Biochemist: What are we starting from, and how does it sit?

Structural biologist: The target is YigI, a medium/long-chain acyl-CoA thioesterase from Enterobacterales, and the binder is an 87-residue helical miniprotein. Every structure and outcome here is a computed prediction, untested by experiment.

Biochemist: The target sequence is MSATLLTPEAALQLVGEIFVYHMPFNRALGLELERYEKEYAQLAFNNQPTLVGNWAQSILHGGAIASALDVAAGLVCVGSTLTRHDSITEEELRQRLSRMGTIDLRVDYLRPGRGQRFTASSTLLRAGNKVAVARVELHNEEQVYIASATATYMVG

The starting binder is EAEEFLEYAEEGIDGDLSPEKAREIIIELAKMIREVSEESGVKIDLEEFRKKLDKMSPESLQIYFVILYAMLKRAMKKREERERAEQ

A model of the two together, with the target as the first chain:
Amino acid sequence: MSATLLTPEAALQLVGEIFVYHMPFNRALGLELERYEKEYAQLAFNNQPTLVGNWAQSILHGGAIASALDVAAGLVCVGSTLTRHDSITEEELRQRLSRMGTIDLRVDYLRPGRGQRFTASSTLLRAGNKVAVARVELHNEEQVYIASATATYMVG
Amino acid sequence: EAEEFLEYAEEGIDGDLSPEKAREIIIELAKMIREVSEESGVKIDLEEFRKKLDKMSPESLQIYFVILYAMLKRAMKKREERERAEQ
Repeated sequence: MSATLLTPEAALQLVGEIFVYHMPFNRALGLELERYEKEYAQLAFNNQPTLVGNWAQSILHGGAIASALDVAAGLVCVGSTLTRHDSITEEELRQRLSRMGTIDLRVDYLRPGRGQRFTASSTLLRAGNKVAVARVELHNEEQVYIASATATYMVG
Repeated sequence: EAEEFLEYAEEGIDGDLSPEKAREIIIELAKMIREVSEESGVKIDLEEFRKKLDKMSPESLQIYFVILYAMLKRAMKKREERERAEQ
């Protein structure tokens, strides 16, 4: 297939669609993509029984929190590589997605994951050719600061 | 039609496709992307494309399948938006 040139905006839209809506684990979390920009990504999801760790109080499982933060970090880290040039081909996109992966995720659980709807937001801290670093935060619908993370991601 | 094929392809994202079936779906996705897209720079040599797919690992086929599925979905949405705006 001849190269299809994607603008940075188109590449971000495709990656956001793939990560959030077409990866089974991320679909099971109920993630919704709210914003996806060059150095920022924002996901949201509703509380649901499968995500609860403390069933008596409907508090999010720590693993659900870490998973949402990981997806948000991956989006902003991978996205930084897609927006480095004026265009990218679909083959270059495929190659980058095949090589991406979490190297490290360190989560600080600050408050119980209580609430009905949660927002995971990520900001790019450093972007290299092969490795990127992001800061990620989780808040509930009342803006309670639930968790913070720093993630290191293989992007090249 | 393209909408019905997308539903069929979406079921394949959940992981039940053999490599042979995945290649068939990828080829159809590429054809539909060309037909739906107004971008004149998209060129598809189907014989060369088939040879490339025959050499891909199952893992690479899966990634490529998801990328092309997402590209078609986006192209169809943009065409629909243009058609509504022109009414």

Structural biologist: The binder's fourth helix lies across two helical stretches of the target, one bearing L14, E17 and I18, the other E90, L93, R94 and L97. Its second and third helices meet the target's N-terminal tail around M1.

Biochemist: The first mutant is A70L. What does the alanine touch?

Structural biologist: Target I18. With leucine, predicted affinity increases, making this the baseline, the design to build on. L70 reaches target L14 and E17 as well, probably filling space that alanine leaves empty.

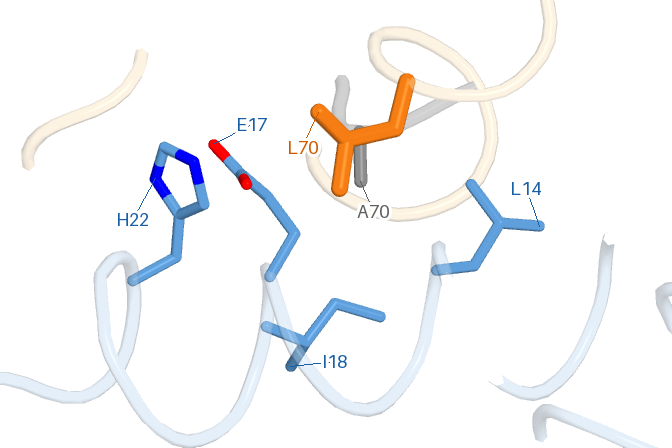
A70L beside target L14, E17, I18 and H22, with the old side chain gray, the new one orange and target residues blue. Each close-up shows one of several predicted models, with close polar atoms joined by dashes; the text follows the consensus of the predictions, so the two can differ.

Biochemist: What about E39R, in a loop?

Structural biologist: E39 has no lasting contact with the target. Computed binding is essentially unchanged, so the baseline stands. The arginine hydrogen-bonds to target T4, apparently to little benefit.

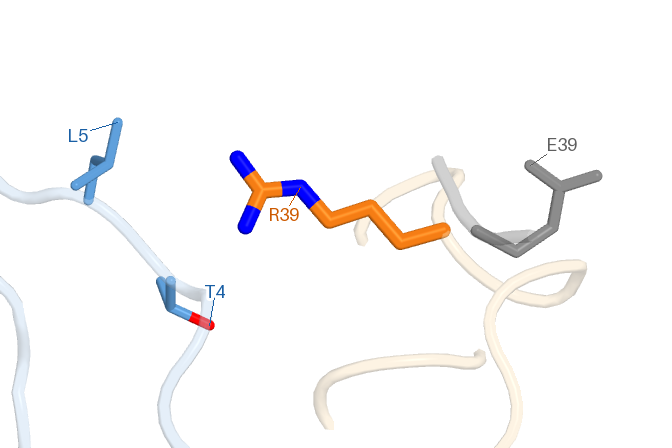
E39R with target T4 and L5.

Biochemist: And I33Y/L70M?

Structural biologist: I33 grazes target T4, while L70 rests on target L14, E17 and I18. The mutant ranks lower and is dropped. Its placement is too uncertain to read contacts or blame either change.

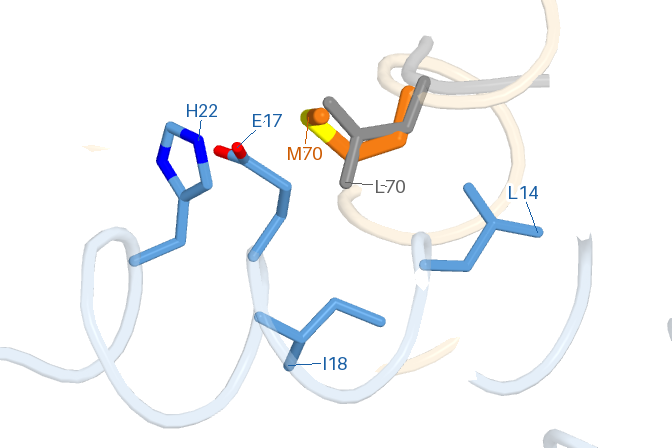
L70M with target L14, E17, I18 and H22.

Biochemist: How does I13H/M71W/R74M fare?

Structural biologist: I13 touches target H22, M71 meets target T4 and E90, and R74 lies against target A10 while hydrogen-bonding to Q13. The modelled interface deteriorates, so we keep the baseline. No reliable arrangement emerges, leaving the cause open.

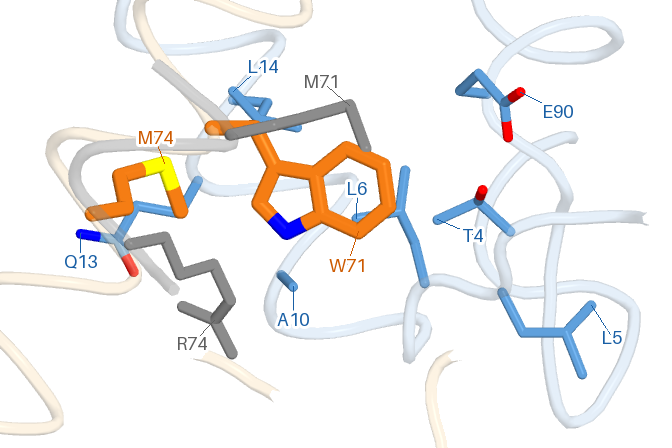
M71W and R74M with target T4, L6, A10, Q13, L14 and E90.

Biochemist: Next is S60N/Y64M/M71I.

Structural biologist: S60 now lacks a stable partner, Y64 leans on target R94, and M71 on target T4 and E90. Computed binding goes up, and all three are kept. N60 hydrogen-bonds to target R94, M64 spans E90 and R94, and I71 nestles among T4, L6 and L14. Better nonpolar packing and the hydrogen bond could both help, but their shares are inseparable.

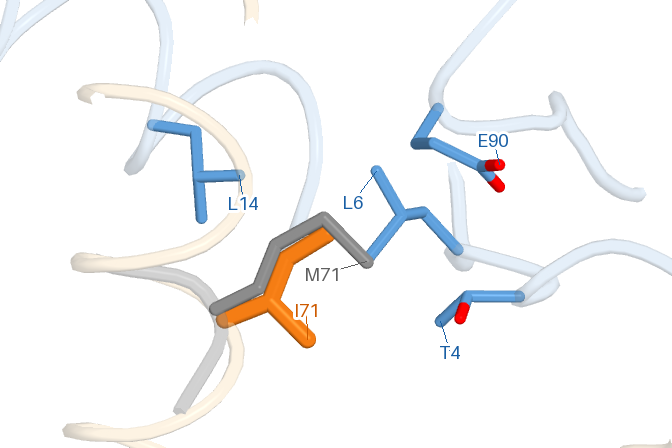
M71I with target T4, L6, L14 and E90.

Biochemist: What does S37Q/I63L do?

Structural biologist: S37 makes no consistent contact, and I63 sits against target R94, L97 and S98. The pair is predicted to boost binding and joins the baseline. L63 keeps the same neighbours and Q37 only brushes target T4, so the contacts offer little explanation.

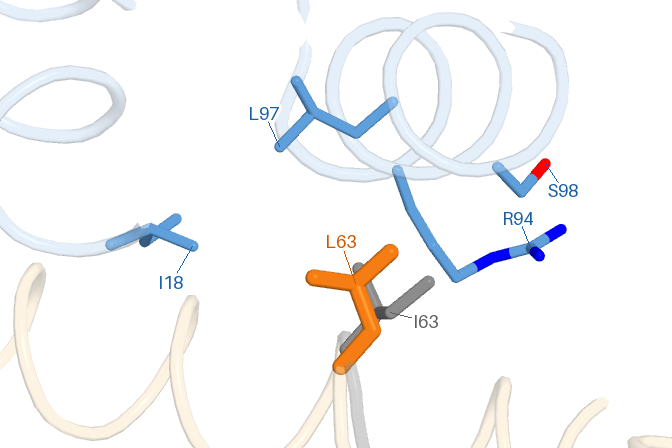
I63L with target I18, R94, L97 and S98.

Biochemist: And K43R/I67L?

Structural biologist: K43 skims target A3, and I67 presses on target L93 and R94. Predicted affinity decreases sharply, and neither change stays. R43 finds no partner, L67 trades target L93 for E90, and binder I71 loses target T4 and L6. Isoleucine's branching may seat the helix better, though the two changes are confounded.

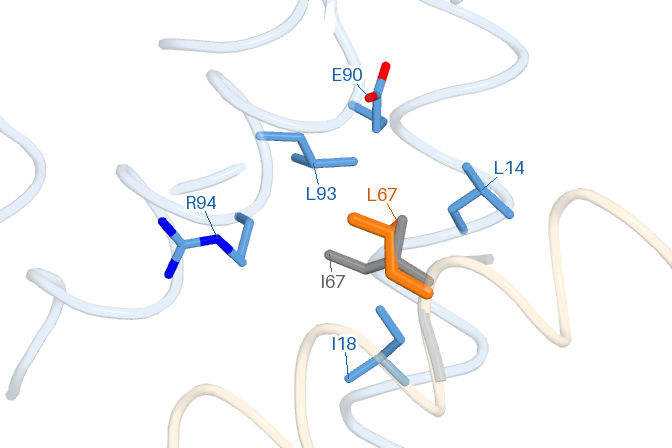
I67L with target L14, I18, E90, L93 and R94.

Biochemist: F49Y adds a hydroxyl. Where is that ring?

Structural biologist: Against target M1. The modelled interface improves, so tyrosine is carried forward. Y49 packs against target E90 and hydrogen-bonds to it. The ring probably positions its hydroxyl for the carboxylate, a bond phenylalanine cannot offer.

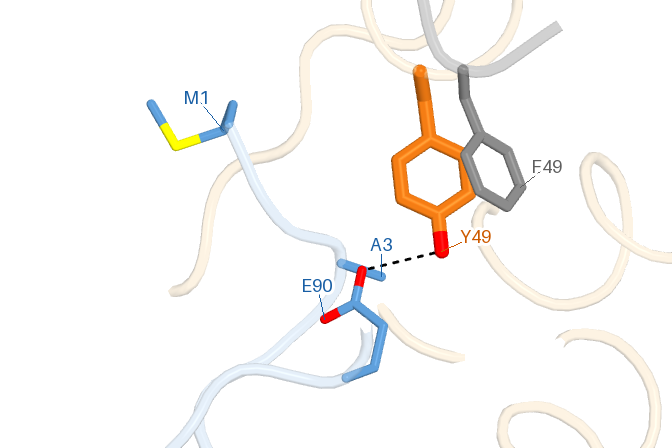
F49Y with target M1, A3 and E90.

Biochemist: What happens with M64E/L70W?

Structural biologist: M64 covers target E90, E91 and R94, and L70 covers target E17, I18 and H22. This mutant ranks far lower and is set aside. E64 forms a salt bridge with target R94 but sits near the like-charged E90. W70 shifts toward target A10 and Q13, leaving I18 and H22. Repulsion, bulk or both may be responsible.

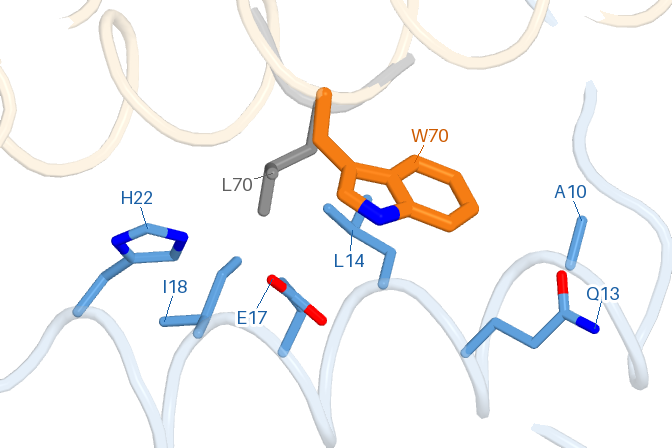
L70W with target A10, Q13, L14, E17, I18 and H22.

Biochemist: And L68K?

Structural biologist: L68 lies against target E90. Computed binding goes down steeply, so leucine stays. The lysine makes a salt bridge with that glutamate, but binder Y49 loses its hydrogen bond there and I67 loses target L93. The new charge pair seems to displace more valuable contacts.

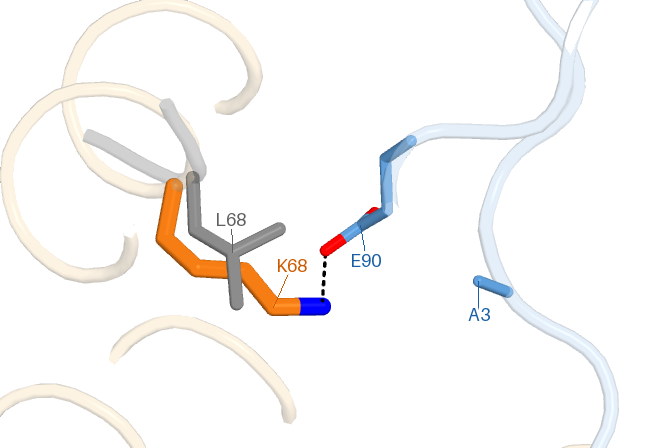
L68K with target A3 and E90.

Biochemist: How does E39R behave on the present baseline?

Structural biologist: E39 is still free of the target. The ranking holds about level, and the baseline is retained. This time arginine finds no lasting partner, suggesting the position contributes little.

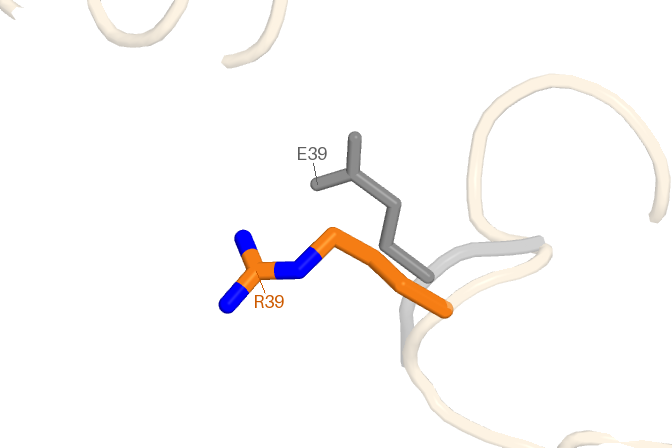
E39R, with no target residue near enough to draw.

Biochemist: What about A22K/D45R?

Structural biologist: Binder A22 has no regular target contact, and D45 just reaches target M1. Predicted affinity increases, and both changes are adopted. K22 stays unengaged, while R45 packs against target M1 and binder Y49 adds target M1 and S2. Arginine's long chain may help cradle the tail, but its effect isn't isolated.

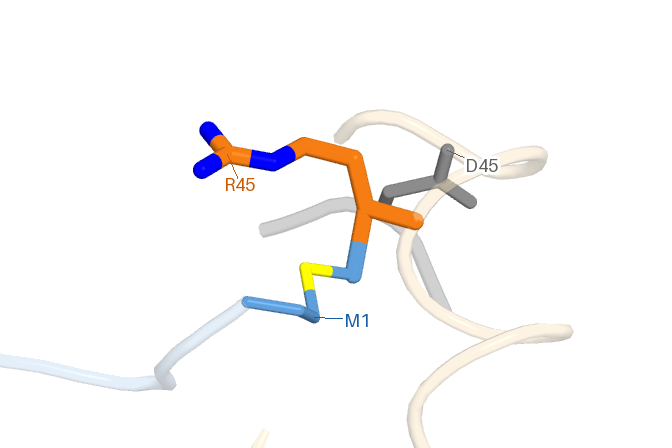
D45R with target M1.

Biochemist: And D14E?

Structural biologist: Binder D14 forms a salt bridge with target R27. Computed binding hardly moves, so aspartate remains. Glutamate makes the same bridge, and the loop presumably accommodates either length.

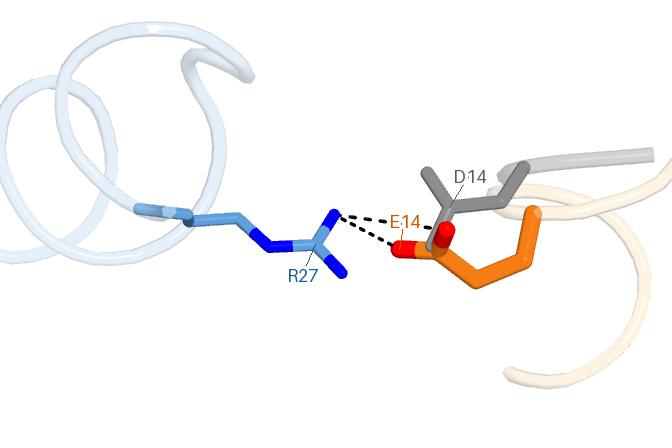
D14E with target R27.

Biochemist: Then Q37N/M56A/I67T?

Structural biologist: Q37 now hydrogen-bonds to target T4, M56 touches target R94, and I67 meets target L93 and R94. The modelled interface deteriorates markedly, and the mutant is discarded. N37 only grazes target T4, A56 loses contact, and T67 swaps target L93 for E90, as leucine did. All three are shorter, so lost reach is plausible, with no single culprit established.

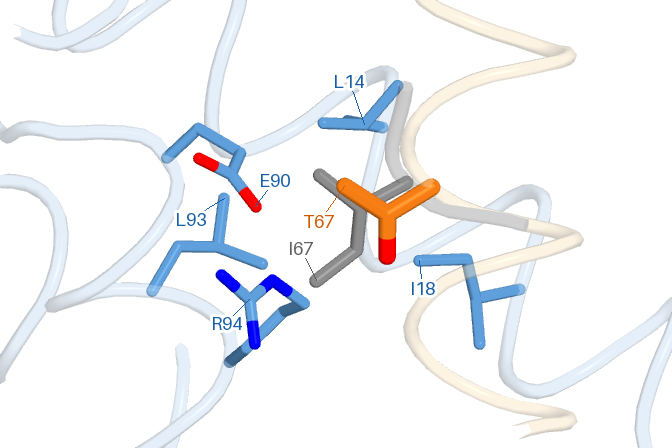
I67T with target L14, I18, E90, L93 and R94.

Biochemist: How about R45W/Y49N?

Structural biologist: R45 rests on target M1, while Y49 contacts target M1 and S2 and hydrogen-bonds to E90. The pair is predicted to diminish binding and isn't kept. W45 picks up target S2 and a hydrogen bond to E90, but N49 touches nothing consistently. Tryptophan perhaps cannot make up for both positions leaving the target's M1.

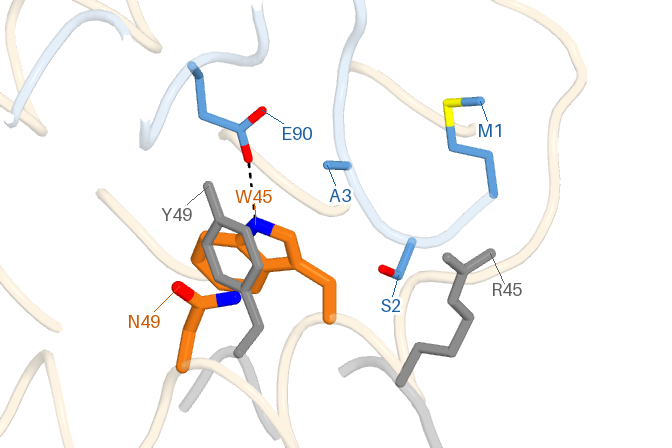
Y49N and R45W with target M1, S2, A3 and E90.

Biochemist: And I33R/M56Q?

Structural biologist: I33 sits on target T4, and M56 on target R94. The mutant ranks much lower, leaving the baseline in place. R33 hydrogen-bonds to target T4 and pairs with E90, while Q56 scarcely reaches R94. Binder Q37 and Y49 lose their hydrogen bonds, so arginine may be competing for their partners, though losing methionine could also matter.

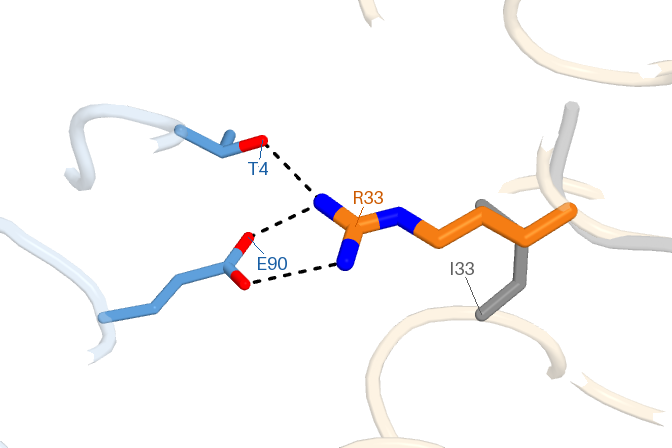
I33R with target T4 and E90, the old binder laid onto the new pose.

Biochemist: What does K52V do?

Structural biologist: K52 hydrogen-bonds to the backbone of target M1. Predicted affinity decreases greatly, so lysine stays. Valine cannot make that bond, binder I33 loses target T4, and Y49 loses packing against target S2 and E90. The lysine probably holds the tail in place for its neighbours.

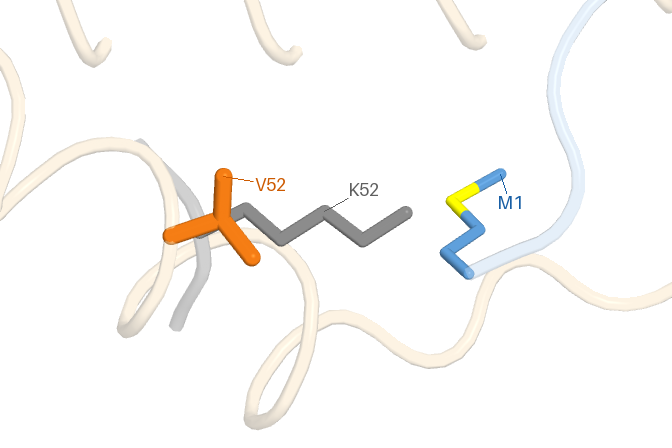
K52V with target M1.

Biochemist: Which design comes out best overall?

Structural biologist: The one carrying A22K/S37Q/D45R/F49Y/S60N/I63L/Y64M/A70L/M71I. It ranks far higher than the start, with a confidently predicted interface.

Its sequence is EAEEFLEYAEEGIDGDLSPEKKREIIIELAKMIREVQEESGVKIRLEEYRKKLDKMSPENLQLMFVILYLILKRAMKKREERERAEQ

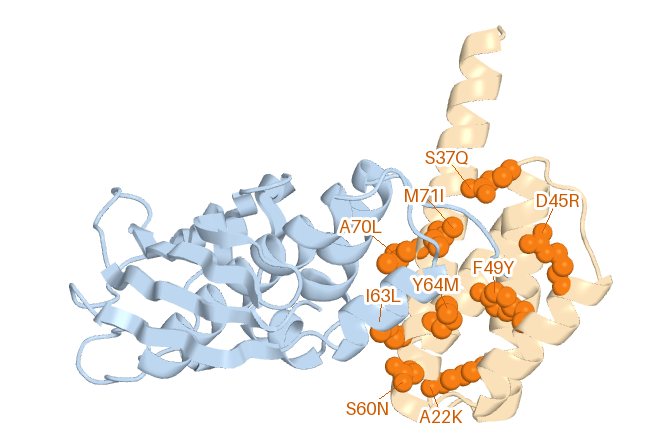
The whole final complex, target pale blue and binder pale orange, with side chains that differ from the start as orange spheres.

Biochemist: So what does this target want from a binder?

Structural biologist: The predictions favor medium-sized nonpolar side chains along the fourth helix. Binder L70 covers target E17, I18 and H22, I71 meets T4, L6 and L14, and I67 reaches L93. Binder M56, L63, M64 and L68 pack around target E90 and R94, whose carbon chains offer surface despite their charged tips.

Around that core, they favor well-placed polar groups: binder tyrosine 49 for target E90, lysine 52 for the M1 backbone, and an acid at 14 for R27. Binder Q37, N60 and R74 hydrogen-bond to target T4, R94 and Q13, and R45 packs against M1, although none is tested alone.

They disfavor trading nonpolar residues for charges near target E90: mutants doing so at binder positions 33, 64 or 68 gain a salt bridge yet rank far lower. Valine at 52 is also one to avoid. So, more tentatively because other changes accompany them, are tryptophan at 70 or 71 and replacements for I67.